A lysine on one of the target's helices, touched by both CDR1 and CDR2 of the starting nanobody, was the landmark of this site. The target was an AlpA family phage regulatory protein from Methylococcaceae, possibly a single domain of it. All complexes were modeled, so every structure and outcome here is a prediction rather than a measurement.

Target sequence: MKQFFPSTIQFRKLPDVKESTGDSRTTHYRKIQDGLMTRPVSRGGGRVAWPGYEIDAINRARVSGFRDEAIKDLVTKLHELRSLETWA

Starting nanobody: QVQLVESGGGPVEAGGSLRLSCAASGRTTSIFAMAWFRQAPGKEREFLSVLRLVDLETSIADSVKGRFTMSRDPAKITVYLQMNGLKPEDTAVYYCAASRRKILENPDDPSQYDDWGQGTQVTVSS

Numbering runs sequentially along each chain, without an antibody scheme, and every substitution is in the binder. At the start, CDR1 hydrogen-bonded through its backbone to that lysine, target K77. CDR2 stretched from the target's N-terminal loop to its helices, and CDR3 reached target F5, E80 and L81.

Round 1, I31G+D55G+K102R, ranked far worse than the starting design. The model could not place the variant reliably. Binder I31 had hydrogen-bonded to target K77, D55 had rested against target F4, and K102 had formed a salt bridge with target E80. Arginine kept that charge, but two new glycines may have loosened the loops.

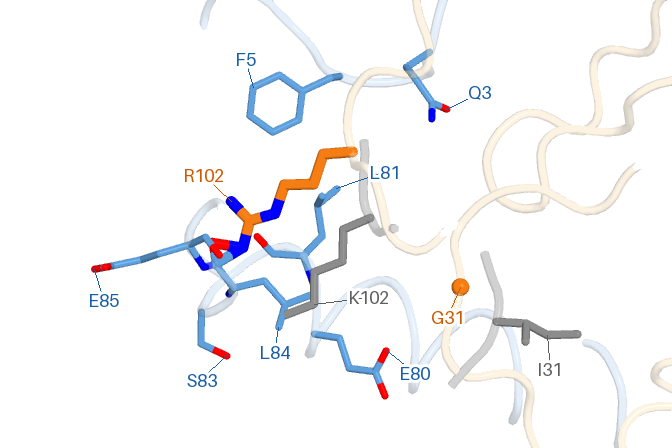
K102R and I31G near target E80, L81 and S83, with old side chains gray, new ones orange and target residues blue. The close-ups each come from a single predicted structure, whose polar contacts are dashed; some don't hold up in repeat predictions, and the text doesn't count them.

In round 2, V50L+R52W+E57Y was much less likely to bind, by the model. All three CDR2 positions lost their contact with target M1. Tryptophan reached target K2 and F4 but lacked the arginine's hydrogen bond to the K2 backbone, while tyrosine touched only K2. The added bulk perhaps fitted this loop poorly.

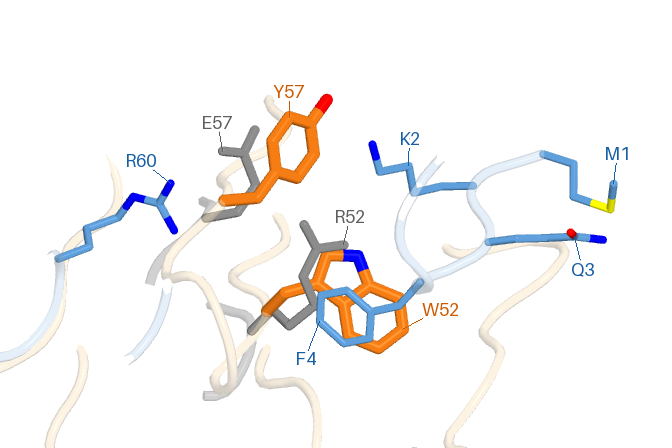
R52W and E57Y beside target M1, K2 and F4.

T28F+R52E+T58V, in round 3, was predicted to destabilize the complex greatly. No dependable pose emerged. Binder T28 had bonded to target K77 through its backbone, and T58 had only grazed target M1. Reversing the charge at position 52, beside the target's N-terminal residues, was one possible cause.

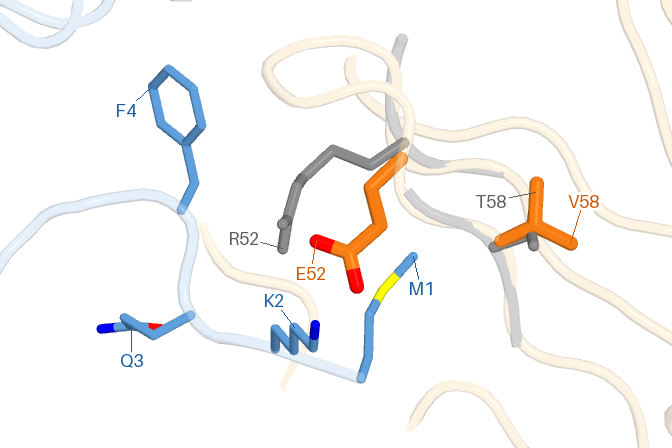
R52E and T58V, laid onto the earlier design's pose, near target M1, K2 and F4.

Round 4 introduced R52N+D55F+T58I, which ranked better and became the current lead. Where the aspartate had touched only target F4, binder F55 nestled among target F4, P6, Y53, A57 and L81, and its backbone hydrogen-bonded to target R60. Binder N52 gave up the arginine's hydrogen bond and merely brushed target F4, while I58 made no lasting contact. Replacing a charge with an aromatic ring in a nonpolar pocket was the likeliest source of the gain, though it was not tested alone.

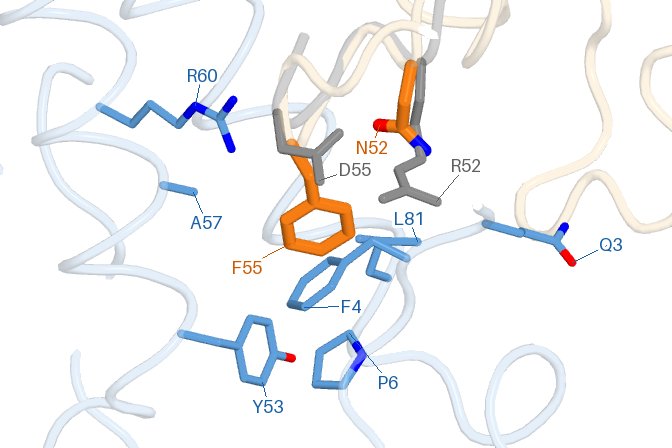
D55F and R52N among target F4, P6, Y53, A57, R60 and L81.

In round 5, T29S+I103L+L104I ranked worse than the current lead. The smaller serine exchanged firm contact with target T76 for glancing ones along that helix. In CDR3, leucine still met target F5, and position 104 lost a faint touch on target Q3. Even conservative substitutions may have loosened the fit.

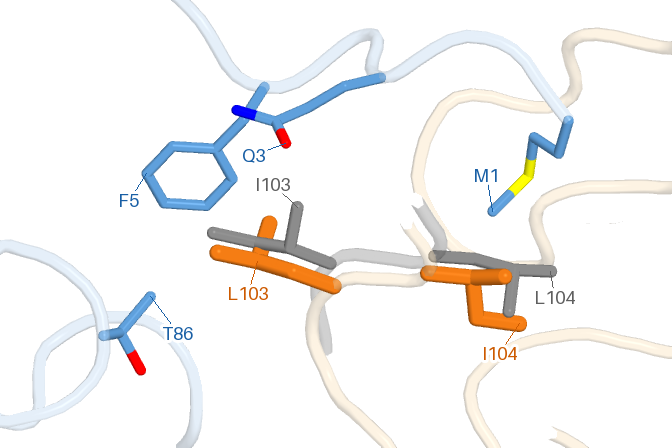
I103L and L104I near target Q3, F5 and T86.

The model judged round 6, T29Q+L56E+I103Y, less likely to bind. Binder E56 gained a salt bridge to target R60 and a hydrogen bond to target S64, but lost the leucine's contact with target A61. Binder Q29 added a backbone bond to target K77, and Y103 stayed against target F5. Meanwhile, framework P74 lost its backbone bond to target R67. The new polar contacts apparently did not repay the losses.

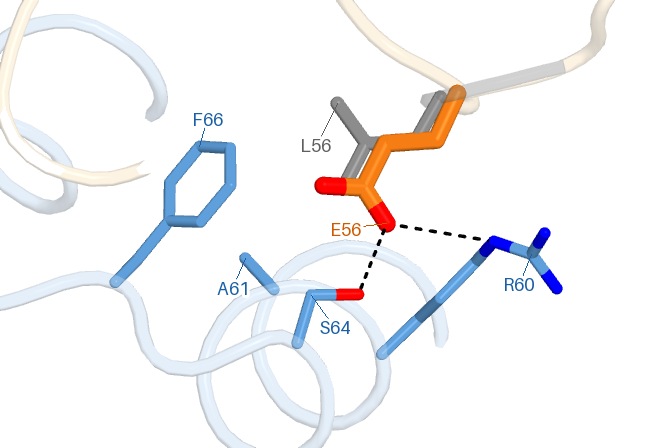
L56E beside target R60, A61, S64 and F66.

With V54K+K102N+I103T, round 7 ranked far worse. The binder's position became uncertain. Its V54 had sat among target L74, K77, L78 and L81, a largely nonpolar surface where another positive charge would probably be costly. The CDR3 substitutions also shortened the side chains that had reached target E80 and F5.

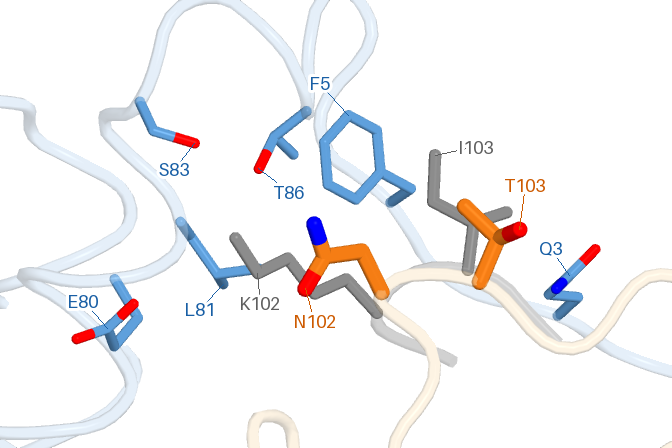
K102N and I103T, laid onto the earlier design's pose, near target F5, E80 and S83.

Round 8, I31L+E57D+L104S, was predicted to destabilize the complex severely. Binder D57 traded contact with target F4 for a salt bridge to target R60, L31 kept the backbone bond to target K77, and S104 skimmed target F4. The whole pose shifted, pulling binder T28 and L53 off target K77 and T29 off target T76, which may have outweighed the new ion pair.

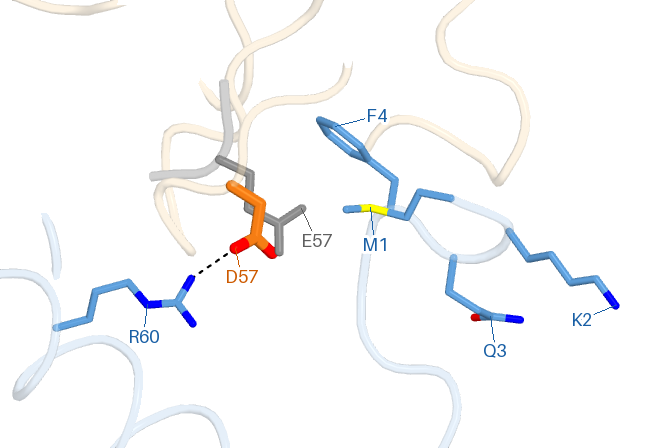
E57D near target F4 and R60.

N52Y+F55H+L104G made the round 9 design far less likely to bind, by the model. Its placement was unresolved. Binder N52 and L104 had made only faint contacts, whereas F55 had occupied the pocket by target P6 and Y53. The smaller, more polar histidine plausibly suited that pocket less well.

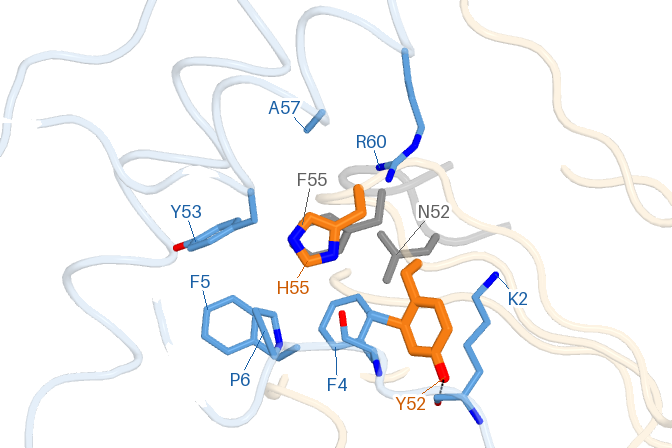
F55H and N52Y near target F4, P6, Y53 and A57.

In round 10, V54Y+E57Q+I103N ranked far below the current lead. The model settled on no convincing arrangement. Tyrosine may have been too large for the valine's place by target L74, L78 and L81. Position 57, formerly against target F4, lost its charge, and position 103, formerly against target F5, turned polar.

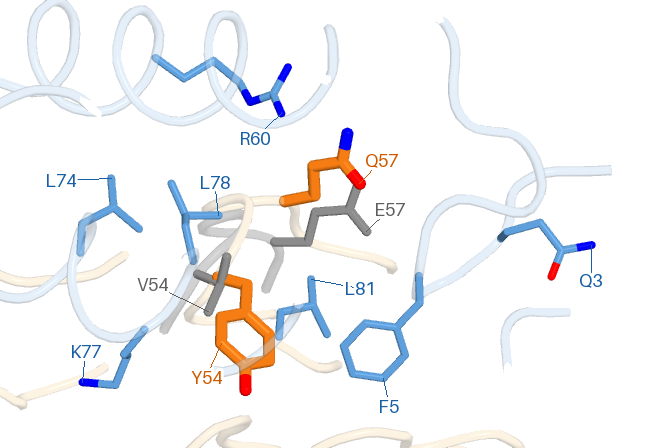
V54Y and E57Q near target R60, L74, K77, L78 and L81.

For round 11, T28H+T29Q+L53Y, the prediction was a much less stable complex. Binder H28 lost the backbone bond to target K77, although Q29 made one. The tyrosine at binder position 53 left target K77 and only grazed target L74. Far away, binder K102 lost its hydrogen bonds to target E80 and S83, suggesting a disturbance across the interface.

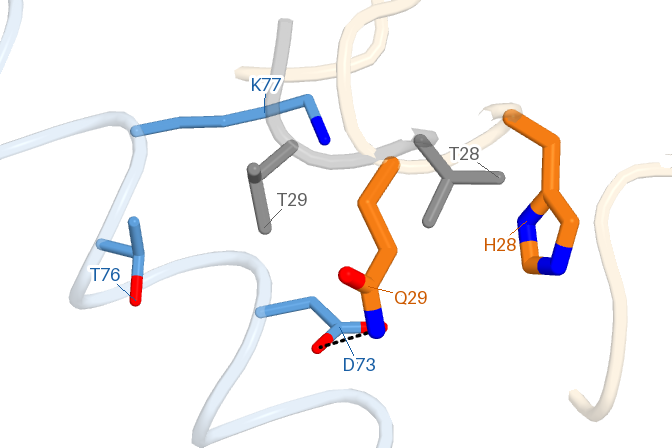
T29Q and T28H along target D73, T76 and K77.

Round 12 brought F55T+I103R+E105L and ranked far worse. Binder T55 preserved the backbone bond to target R60 but none of the ring's nonpolar contacts. Binder R103 kept target F5 and added T86, while L105 came faintly into contact with target K2 and Q3. The emptied pocket was the most plausible explanation.

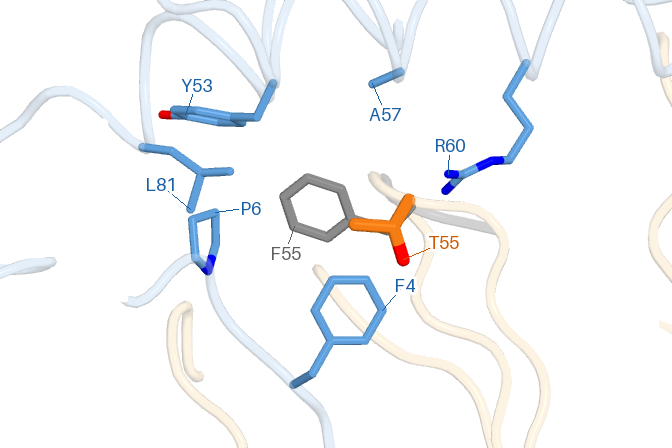
F55T among target F4, P6, Y53, A57, R60 and L81.

By the model, F32Y+L56P+S59L left round 13 much less likely to bind. Binder Y32 kept its contacts with target K77 and L81 and added a hydrogen bond to target E80, while L59 extended from target M1 to Q3. However, P56 lost target A61 and F66. Proline probably both constrained CDR2 and covered too little of that surface.

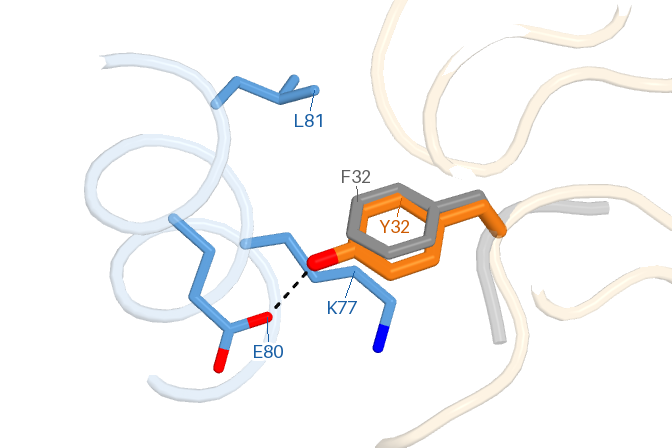
F32Y beside target K77, E80 and L81.

Round 14, L53W+V54M+K102S, was predicted to destabilize the complex sharply. It yielded no trustworthy pose. Two neighbors that had lain against target K77 both grew, possibly crowding the helix, and serine was probably too short to reproduce the lysine's bonds to target E80 and S83.

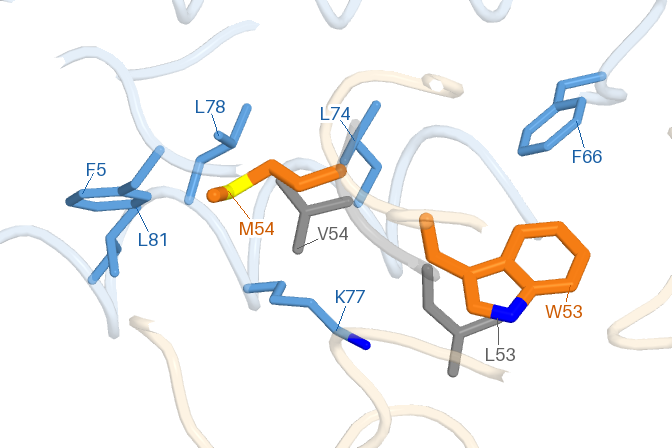
V54M and L53W near target L74, K77, L78 and L81.

In round 15, I31L+L53D+E57G was predicted to stabilize the complex, and it became the current lead. Leucine at position 53 had simply leaned against target K77, whereas aspartate formed a salt bridge with it. Binder L31 retained its backbone bond to that lysine, and G57 kept only a trace of contact with target F4. Binder T28 and P74 lost their backbone bonds, and framework R72 came close to the like charge of target K77. The salt bridge was a reasonable explanation for the net gain, but its effect was not isolated.

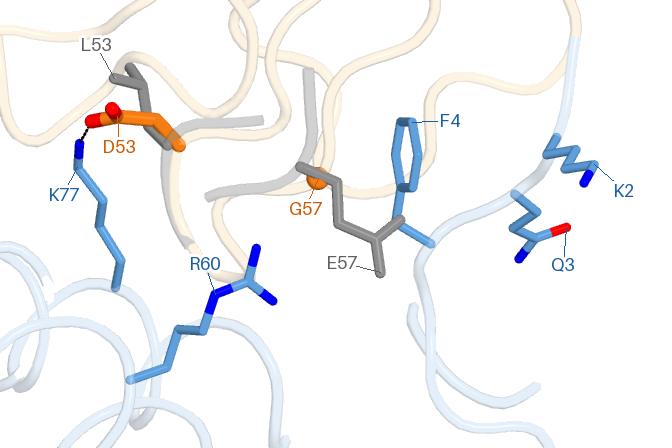
L53D and E57G near target F4, R60 and K77.

T28V+F55I+P107K, in round 16, ranked far worse than that new lead. The binder could not be positioned with confidence. Its T28 had scarcely reached target K77, P107 had rested on target M1, and F55 had by now added target F5 to its pocket. Isoleucine is nonpolar, but may have lacked the ring's reach and flat shape.

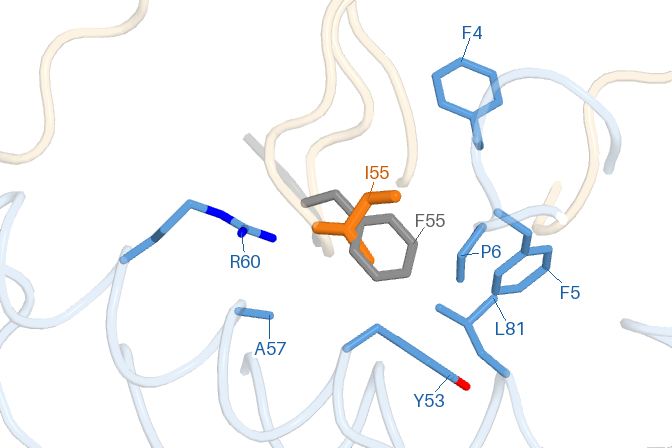
F55I among target F4, F5, P6, Y53, A57 and L81.

Round 17, G57E+K102H+I103R, was more likely to bind, by the model, and was kept. The restored binder E57 lay against target F4 and hydrogen-bonded to its backbone. Binder H102 surrendered the lysine's bonds to target E80, S83 and E85, but stayed against E80 and L81 and gained a hydrogen bond to target T86. Binder R103 covered target F5 and T86 as isoleucine had, presumably with its aliphatic stem. The contacts did not reveal which substitution mattered most.

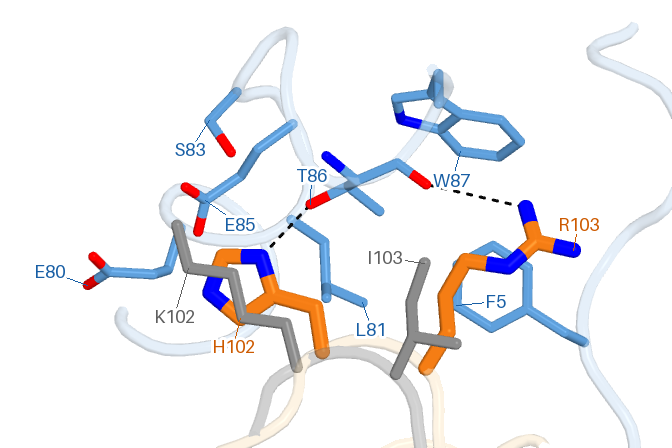
K102H and I103R near target F5, E80, L81 and T86.

This design was the best overall, ranking far better than the start with a confidently predicted interface. It carried I31L+R52N+L53D+D55F+T58I+K102H+I103R, with position 57 back at glutamate.

Final nanobody: QVQLVESGGGPVEAGGSLRLSCAASGRTTSLFAMAWFRQAPGKEREFLSVLNDVFLEISIADSVKGRFTMSRDPAKITVYLQMNGLKPEDTAVYYCAASRRHRLENPDDPSQYDDWGQGTQVTVSS

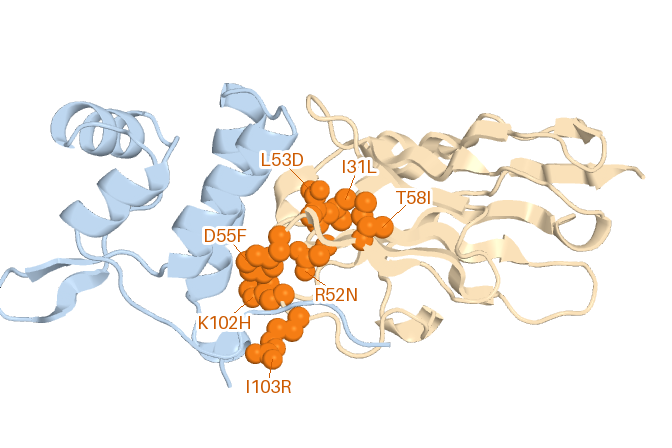
The whole final complex, with the target pale blue, the binder pale orange and side chains that differ from the start as orange spheres.

The predictions favored an interface centered on CDR2, though substitutions always came in groups, so each preference is an inference. Binder position 55 was best served by phenylalanine, in the pocket lined by target F4, F5, P6, Y53, A57 and L81. Beside it, the model favored a compact valine at 54 against the target's helical leucines, leucine at 56 over target A61 and F66, and aspartate at 53 to pair with target K77. Asparagine at 52 and glutamate at 57 suited the target's N-terminal loop. On the flanks, binder L31 and F32 held target K77, while H102 and R103 covered target E80, L81, F5 and T86.

The predictions argued against smaller or more polar residues at 55, bulky ones at 52 through 54, proline at 56, and short polar ones at 102. They also disfavored new hydrogen bonds or salt bridges that came at the expense of the nonpolar fit or the overall pose.